# Mutating a minibinder against an Oscillospiraceae phage family protein

A proline, the second of a consecutive pair in a loop, marks the site studied here on a phage family protein from Oscillospiraceae. A helix flanks the loop on one side, and strands bearing arginines flank it on the other. The starting design is a 67-residue minibinder that meets this surface mainly with two helices. All structures and changes in binding are computed, not measured.

Target sequence, possibly one domain of the protein: MGLERRIYRFVDSGSDPIGIFISRLEPKMQQKIRTQIKVLTAPQCSFQPPLVKAFRLDRYKGFYELRIRLRQMVRIIFYINTEGDIVLLHGFVKRHERATEQALETARARKLALASGTAGITKLDFISGGDFDAKTL

Starting binder: DPDNMTPEELREAIIYYFEIFQSQGVSNADALEVLVDMLLWFAEDNGVDPEDFRALFAFILRLVRSN

The predicted pose of the binder on its target:
């Protein structure tokens, strides 16, 4: 018995860009994200390929990518906080080779905003019906 | 992206993710779908010899059906 990792997501001034991104995807893709995110909640997860990528370039060291693919190539960039929990920073559809670098820049800026206290996080809970619940009690 | 995984490395990844899915209460049907899709897209993106592909696909089916 191990404790599951908590999953949080980036929020800024009442904006929930992860929630908005996921809510606009096809329902099958949303369900697949719910399934595959269980890779990240498992305490035994080593963040290994092919479903997870760890970025090695110094500028992006400590960032990871969860990979979900159906008709679209969905990526969710995250990092692991000091408590071992997951913080989702940016979701995107990879449509061209430069998309990943652009997404990593967005994710890096969001992590810096979290560190400076100008943005926050909220817990990611899945509920039946497809919507991501922003609150935990 | 990881470049070429060997068929043996991919087989170990299949076991690894299946065990994670079981531990997290994911249904066998949902796990099967993810594992088959993983094999298909890995083969498309990185190339897998057709015989190795068939062996890995059969392995996924046996793994899920046995558990």
């Amino acid at each position: 018995m191990g404790l599951e990792r908590r999953i949080y997501r980036f929020v800024d001034s009442g904006s929930d860009p992860i929630g908005i991104f996921i809510s606009r995807l096809e329902p099958k893709m949303q369900q697949k994200i719910r399934t595959q995110i269980k890779v990240l909640t498992a305490p035994q997860c080593s963040f290994q390929p092919p479903l997870v990528k760890a970025f090695r370039l110094d500028r992006y060291k400590g960032f990871y990518e969860l990979r979900i693919r159906l008709r679209q190539m969905v990526r969710i960039i995250f990092y692991i906080n000091t408590e071992g929990d997951i913080v989702l920073l940016h979701g995107f559809v990879k449509r061209h080779e430069r998309a990943t670098e652009q997404a990593l820049e967005t994710a890096r800026a969001r992590k810096l905003a979290l560190a400076s206290g100008t943005a926050g996080i909220t817990k990611l809970d899945f509920i039946s019906g497809g919507d991501f619940d922003a609150k935990t009690l | 992206d990881p470049d070429n995984m060997t068929p043996e490395e991919l087989r170990e990844a299949i076991i690894y993710y299946f065990e994670i899915f079981q531990s997290q209460g994911v249904s066998n049907a949902d796990a099967l779908e993810v594992l088959v899709d993983m094999l298909l897209w890995f083969a498309e993106d990185n190339g897998v010899d057709p015989e190795d592909f068939r062996a890995l696909f059969a392995f996924i089916l046996r793994l899920v059906r046995s558990n």

Each step mutates the parent, meaning the best design so far, and is compared with it.

## 1. D1E

D1E lengthens binder Asp1, an N-terminal loop residue that grazes target Lys53 and Arg67. Following D1E, the binder is predicted to bind much more weakly, and the parent stays. The variant has no reliable pose, which such marginal contacts do not explain.

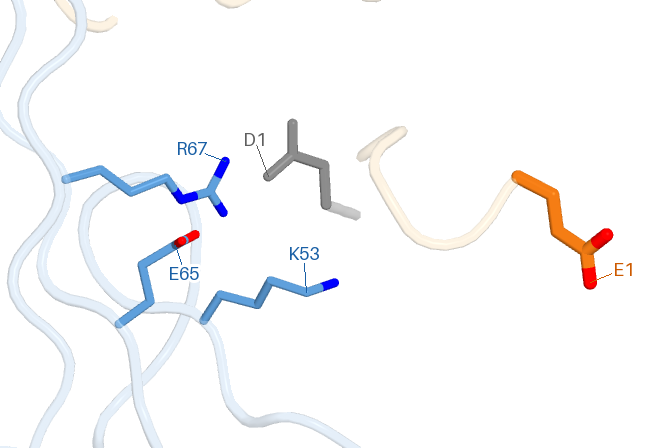
D1E, overlaid on the parent's pose near target Lys53, Glu65 and Arg67, with the old side chain gray, the new one orange and target residues blue. Each close-up shows one of several predicted models, with close polar atoms joined by dashes; some don't hold up in repeat predictions, and the text doesn't count them.

## 2. D37G

D37G removes the side chain of Asp37, in binder helix 2, which forms a salt bridge with target Lys32. Here the mutation raises predicted binding, and it is carried forward. Gly37 makes no persistent target contact. The salt bridge appears dispensable, although its loss does not itself explain the gain.

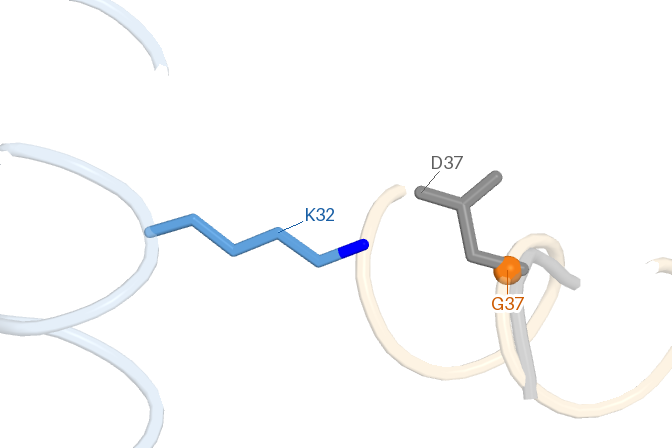
D37G beside target Lys32.

## 3. D3E, M38Q and W41D

Binder loop residue Asp3 touches target Pro49. In helix 2, Met38 rests on target Pro50 and Leu51, and Trp41 on Arg67 and Arg69. What D3E, M38Q and W41D together do to predicted binding is weaken it sharply, so none is kept.

Glu3 and Asp41 form salt bridges with target Arg67 and Arg69, respectively, while Gln38 retains the methionine's partners. Placing a polar amide against that nonpolar patch may be costly, but no mutation is isolated.

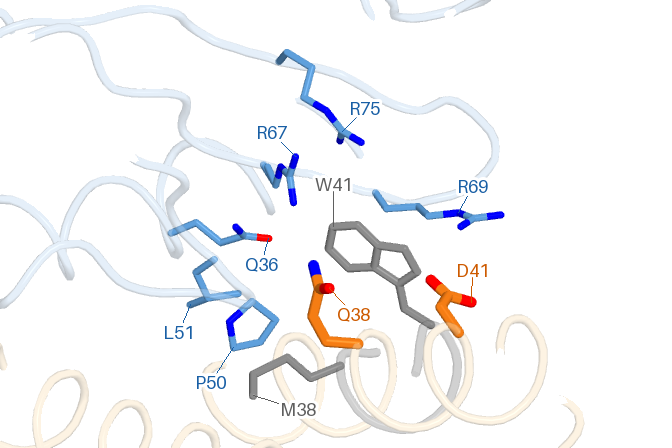
M38Q and W41D with target Pro50, Leu51, Arg67 and Arg69.

## 4. Q24N

Q24N shortens Gln24, in binder helix 1, which lies against target Lys38 and Ala42 and hydrogen-bonds to Thr41. Once Q24N is introduced, the predicted interaction weakens greatly, and the parent stands. Asn24 only skims the surface, and binder Ser23 loses its hydrogen bond to target Gln44. The shorter amide probably cannot reach the target helix well.

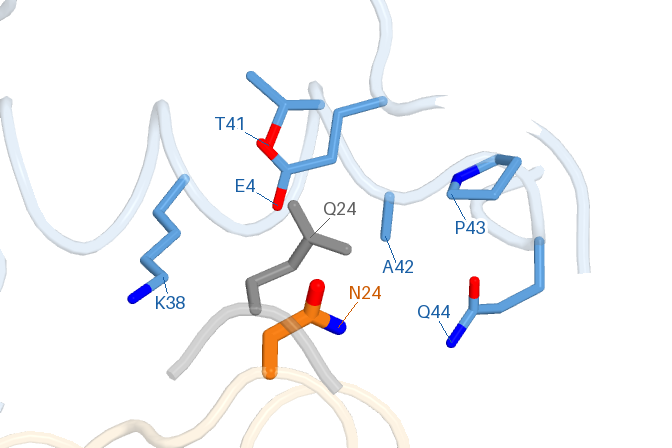
Q24N near target Lys38, Thr41, Ala42 and Gln44.

## 5. M38A

M38A trims binder Met38, which covers target Pro50 and Leu51. The variant shows a large predicted affinity loss and is discarded. Ala38 still touches both residues, but binder Met5 leaves target Pro50, and binder Tyr16 loses contacts with Ser46 and Gln48. In this parent, the methionine may help support the surrounding arrangement.

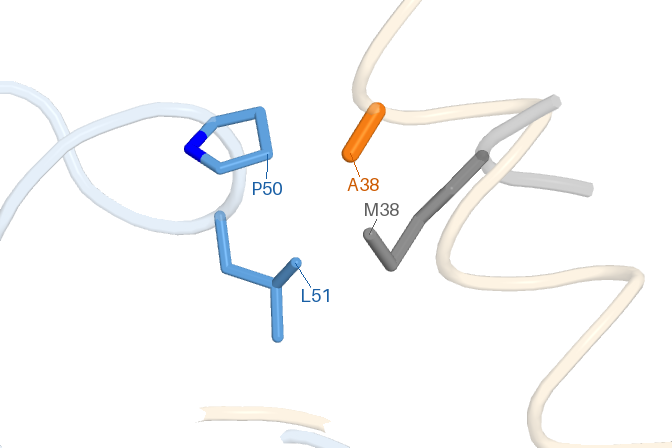
M38A against target Pro50 and Leu51.

## 6. D3E, Y16N and W41S

Binder Asp3 touches target Pro49, and Trp41 lies on target Arg67 and Arg69. Tyr16, in helix 1, hydrogen-bonds to target Ser46 and leans on Gln48. Following D3E, Y16N and W41S, the binder is predicted to bind more strongly, and all three join D37G in the parent.

The pose shifts. Glu3 forms a salt bridge with target Arg67, Asn16 hydrogen-bonds to the Gln44 backbone, and Ser41 still touches both arginines. Binder Gln24 trades target Thr41 for the Lys38 backbone. Removing two bulky rings may let the helices settle differently, though the credit belongs to the set.

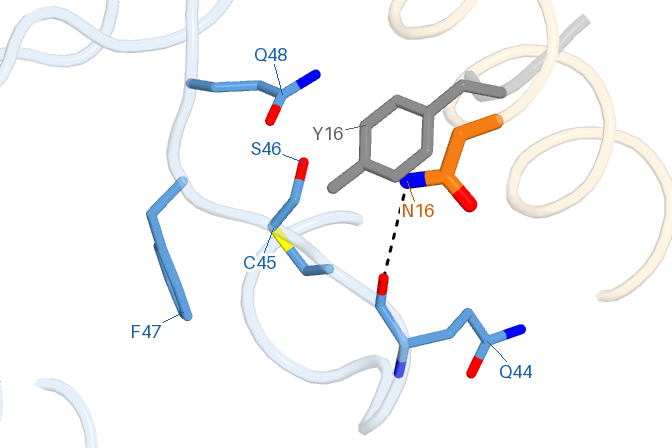
Y16N beside the target loop from Gln44 to Gln48.

## 7. F21Y, F42W and D45A

Phe21, in binder helix 1, contacts target Thr35 and Val39. In helix 2, Phe42 rests on target Pro49, Pro50 and Arg67, while Asp45 forms salt bridges with Arg67, Arg75 and Lys94, close to the like-charged Glu65 and Glu97. Here F21Y, F42W and D45A lower predicted binding steeply and are dropped.

No dependable pose emerges. Enlarging closely fitted rings and removing a charge from a basic cluster could each contribute.

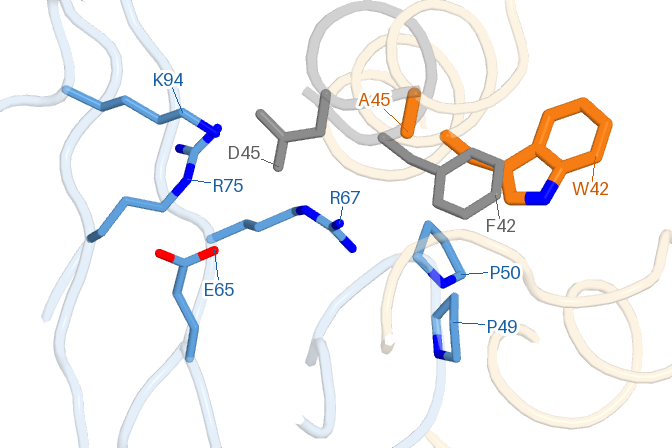
D45A and F42W, overlaid on the parent's pose, with target Pro49, Pro50, Arg67, Arg75 and Lys94.

## 8. M38F

M38F replaces binder Met38, still on target Pro50 and Leu51, with an aromatic residue. What M38F does to predicted binding is weaken it severely, leaving the parent in place. Phe38 keeps Pro50 but loses Leu51, and binder Asp1 and Glu3 lose their contacts with target Lys53. A rigid ring probably fits this space poorly.

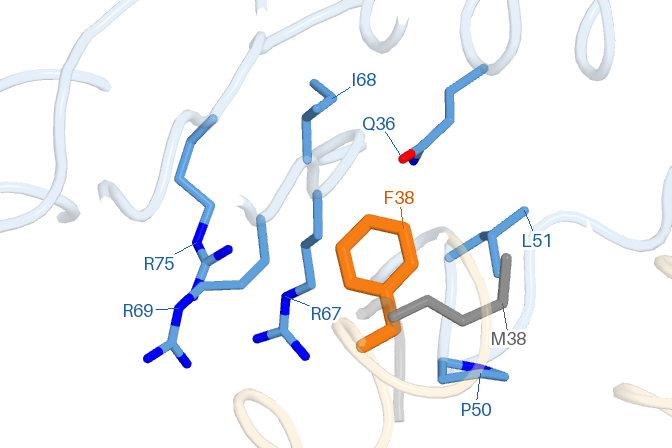
M38F near target Pro50, Leu51 and Arg67.

## 9. D1E

In this parent, binder Asp1 hydrogen-bonds through its backbone to target Lys53. Once D1E is introduced, the predicted interaction persists essentially unaltered, and the mutation is not adopted. Glu1 keeps that bond and adds contacts with target Phe55, Arg56 and Leu57, to no evident benefit. The contrast with step 1 suggests that the effect depends on the rest of the binder.

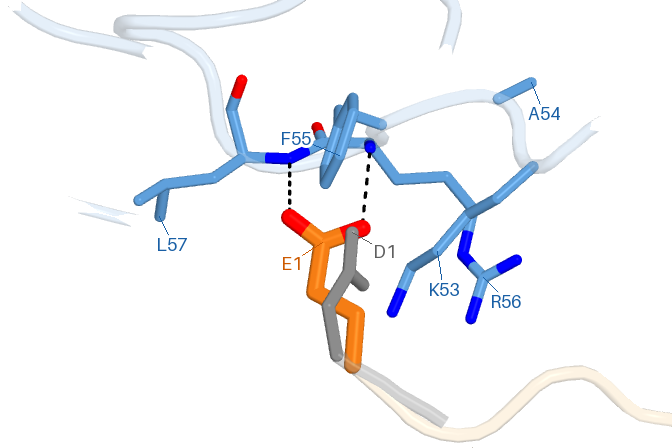
D1E along the target segment from Lys53 to Leu57.

## 10. M38A

M38A again shortens the binder methionine over target Pro50 and Leu51, now in the parent from step 6. The variant shows a predicted affinity gain and becomes the parent.

Ala38 retains both contacts. Binder Tyr17 gains target Gln48, while binder Asp1 and Pro2 reach target Arg56 and Ala54. A methyl group may suit the shifted pose better than the earlier one, which would account for the reversal from step 5.

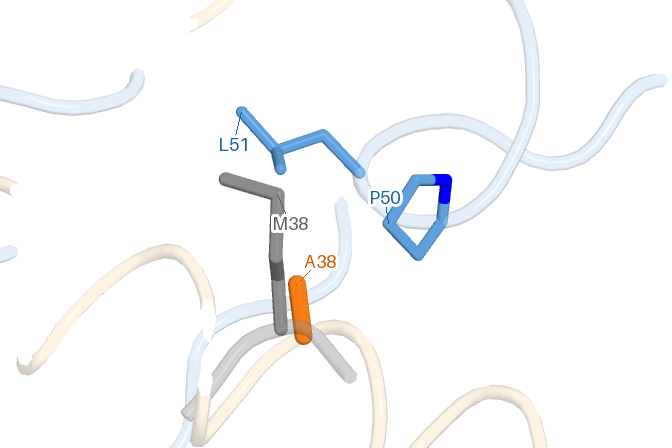
M38A facing target Pro50 and Leu51.

## 11. E3N

E3N shortens and neutralizes binder Glu3, which touches target Lys53 and forms a salt bridge with Arg67. Following E3N, the binder is predicted to bind more weakly, so Glu3 stays. Asn3 has no lasting target contact, and binder Pro2 leaves target Ala54. Both reach and negative charge probably help at these basic residues.

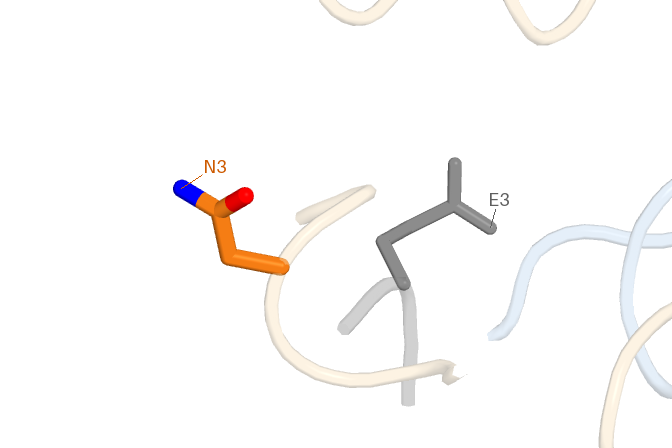
E3N, with the parent overlaid on the new pose and no target residue near enough to draw.

## 12. V26I

V26I enlarges Val26, in the loop after binder helix 1, which touches target Thr35. Here the mutation keeps predicted binding about steady, and the parent is retained. Ile26 meets the same threonine, so either branched side chain seems adequate.

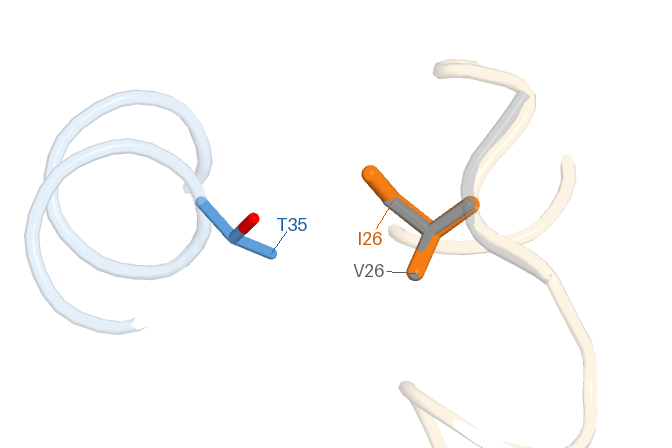
V26I beside target Thr35.

## 13. E3Q, A38Q and E44D

Binder Glu3 pairs with target Arg67, and Ala38 sits on target Pro50 and Leu51. Glu44, in helix 2, forms a salt bridge with target Arg69. What E3Q, A38Q and E44D do to predicted binding is weaken it greatly, and they are set aside.

Both salt bridges disappear, as Gln3 only brushes target Lys53 and Asp44 holds no stable contact. Gln38 adds hydrogen bonds to the target backbone at Arg67 and Arg69. These apparently fail to compensate, although the individual effects are unresolved.

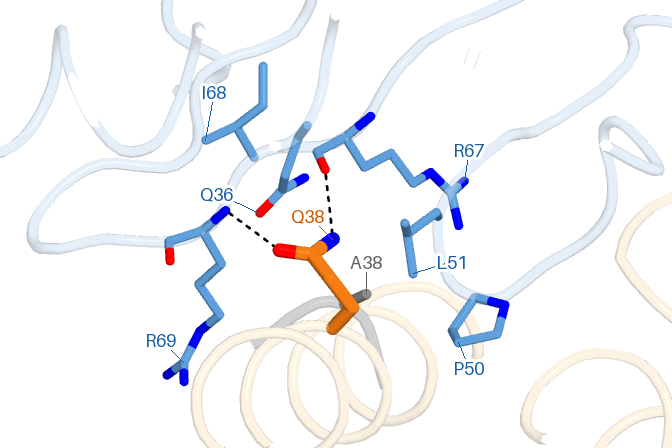
A38Q among target Pro50, Leu51, Arg67, Ile68 and Arg69.

## 14. Y17L, Q24F and V34W

Tyr17, in binder helix 1, spans target Val39, Gln48, Pro50 and Leu51 and hydrogen-bonds to the Gln48 backbone. Gln24 bonds to the target Lys38 backbone, and Val34, in helix 2, touches target Gln36 and Leu51. Once Y17L, Q24F and V34W are introduced, the predicted interaction weakens drastically, and the parent remains.

Leu17 keeps only Pro50 and Leu51, Phe24 lies on Lys38 and Val39, and Trp34 meets Lys32 and Thr35 instead of the valine's partners. The lost hydrogen bonds and altered fit may all contribute.

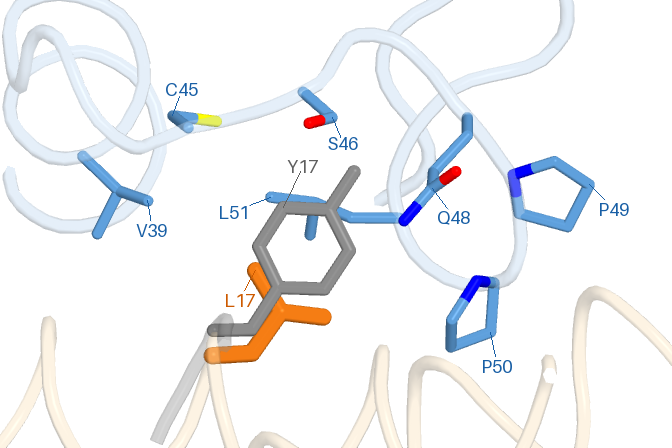
Y17L with target Val39, Gln48, Pro50 and Leu51.

## 15. N16S

N16S shortens binder Asn16, which hydrogen-bonds to the target Gln44 backbone. The variant has about the same predicted affinity and is not carried forward. Ser16 makes only glancing contact with Gln44, suggesting that the bond contributes little.

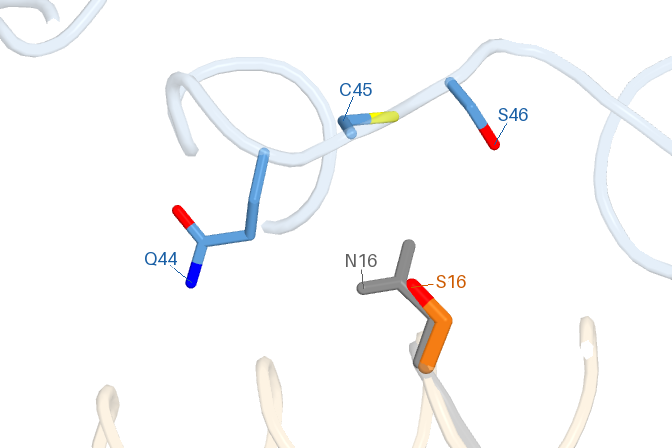
N16S near target Gln44, Cys45 and Ser46.

## 16. F21M, L40I and F42N

Binder Phe21 contacts target Val39. In helix 2, Leu40 grazes target Arg69, and Phe42 covers Pro49, Pro50 and Arg67. Following F21M, L40I and F42N, the binder is predicted to bind far more weakly, and the set is rejected.

The model finds no convincing pose. As in step 7, both phenylalanines change together, so their importance is plausible but neither is tested alone.

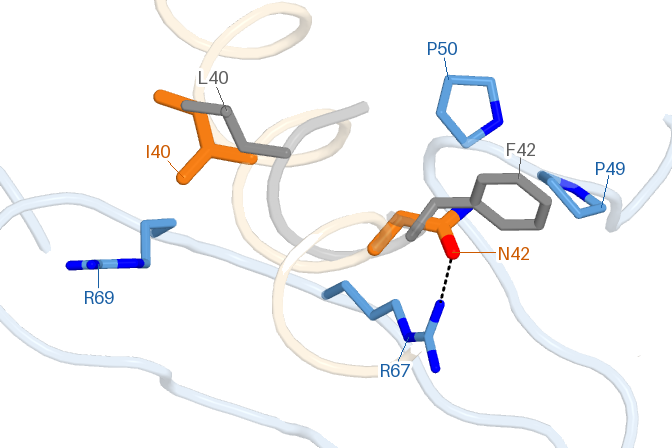
F42N and L40I with target Pro49, Pro50, Arg67 and Arg69.

## 17. F21I, G37A and A38M

Binder Phe21 rests on target Val39, Gly37 lies just within reach of target Arg69, and Ala38 meets Pro50 and Leu51. Here F21I, G37A and A38M lower predicted binding sharply, and none is retained.

Ile21 and Met38 keep their predecessors' partners, and Ala37 skims target Lys32 and Arg69. Binder Tyr17 loses its side-on contact with target Gln48. Restoring methionine reverses step 10 and probably accounts for some of the loss, but the other mutations may add to it.

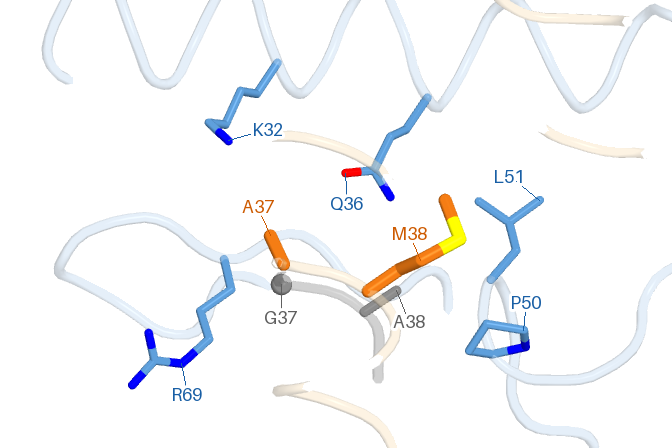
A38M and G37A near target Lys32, Pro50, Leu51 and Arg69.

## 18. P2I

P2I replaces Pro2, in the binder's N-terminal loop, which touches target Ala54. What P2I does to predicted binding is leave it much as it is, so the parent stays. Ile2 makes no sustained contact, while binder Asp1 gains hydrogen bonds to target Lys53 and Arg56. The terminus seems to have comparable alternative arrangements.

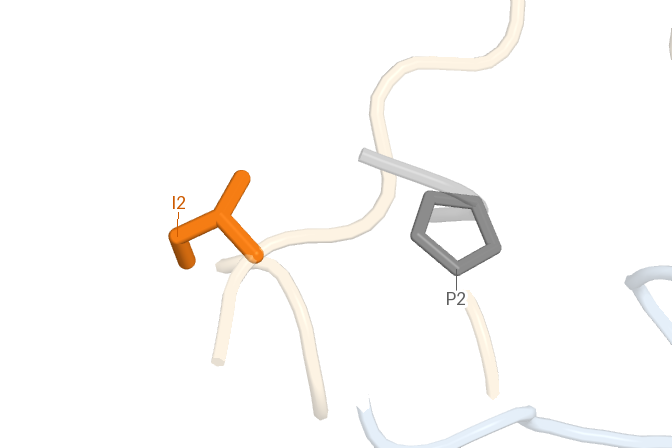
P2I, with the parent overlaid on the new pose and no target residue close enough to show.

## 19. L39D

L39D places a charge at Leu39, in binder helix 2, which has only slight contact with target Pro50. Once L39D is introduced, the predicted interaction is essentially unchanged, and the mutation is not kept. Asp39 is equally peripheral to Pro50, which probably explains the tolerance.

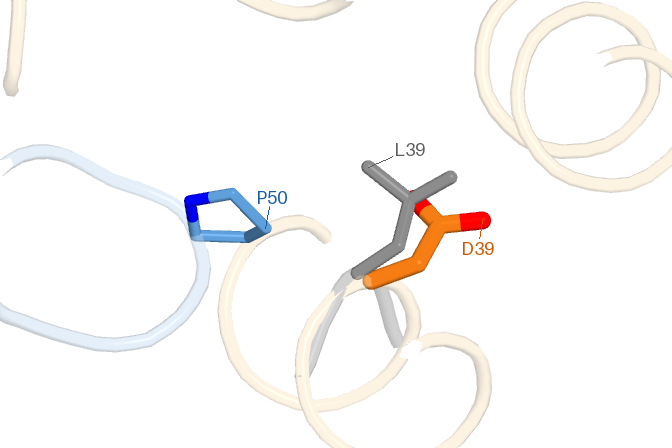
L39D near target Pro50.

## The resulting design

The best design is the step 10 variant, carrying D3E, Y16N, D37G, M38A and W41S. It is predicted to bind far more strongly than the starting design, with a confidently modelled interface.

Final binder: DPENMTPEELREAIINYFEIFQSQGVSNADALEVLVGALLSFAEDNGVDPEDFRALFAFILRLVRSN

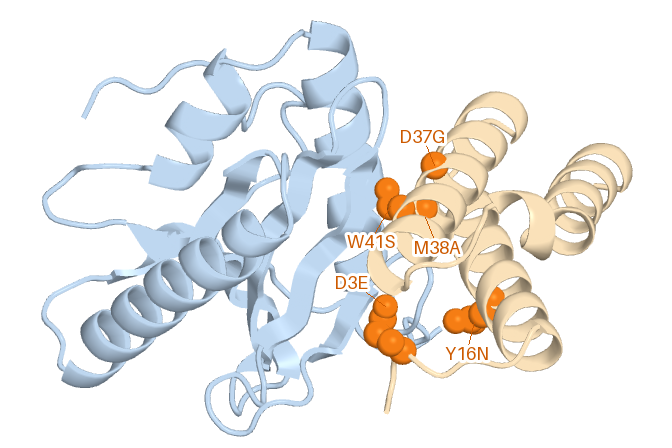
The final complex, with the target pale blue, the binder pale orange and the side chains that differ from the start as orange spheres.

## What the predictions favor

The predictions favor a close, largely nonpolar fit around target Val39, Pro49, Pro50 and Leu51. Binder Tyr17, Ile20, Phe21, Val34, Ala38 and Phe42 supply it, with Tyr17 also bonding to the target backbone. Most of these assignments rest on modelled contacts or combined mutations. Position 38 is tested directly: alanine is preferred to methionine, but only once Glu3, Asn16 and Ser41 are present, and phenylalanine is disfavored in that setting.

Around this center, polar side chains need sufficient reach. Binder Gln24 is favored over asparagine at the target helix, and Glu3 over asparagine at target Arg67. Binder Glu44 and Asp45 add acidic partners for target Arg69 and for Arg67, Arg75 and Lys94, respectively. Glycine is favored over aspartate at binder position 37, while positions 1, 2, 16, 26 and 39 tolerate the single substitutions tried in the later parents.

The changes to avoid are shortening Gln24, removing the charge and reach of Glu3, and crowding position 38. Replacing the aromatic residues at 17, 21 and 42 also appears risky. Extra contacts alone do not ensure a predicted gain, and a mutation's effect can reverse when the pose changes.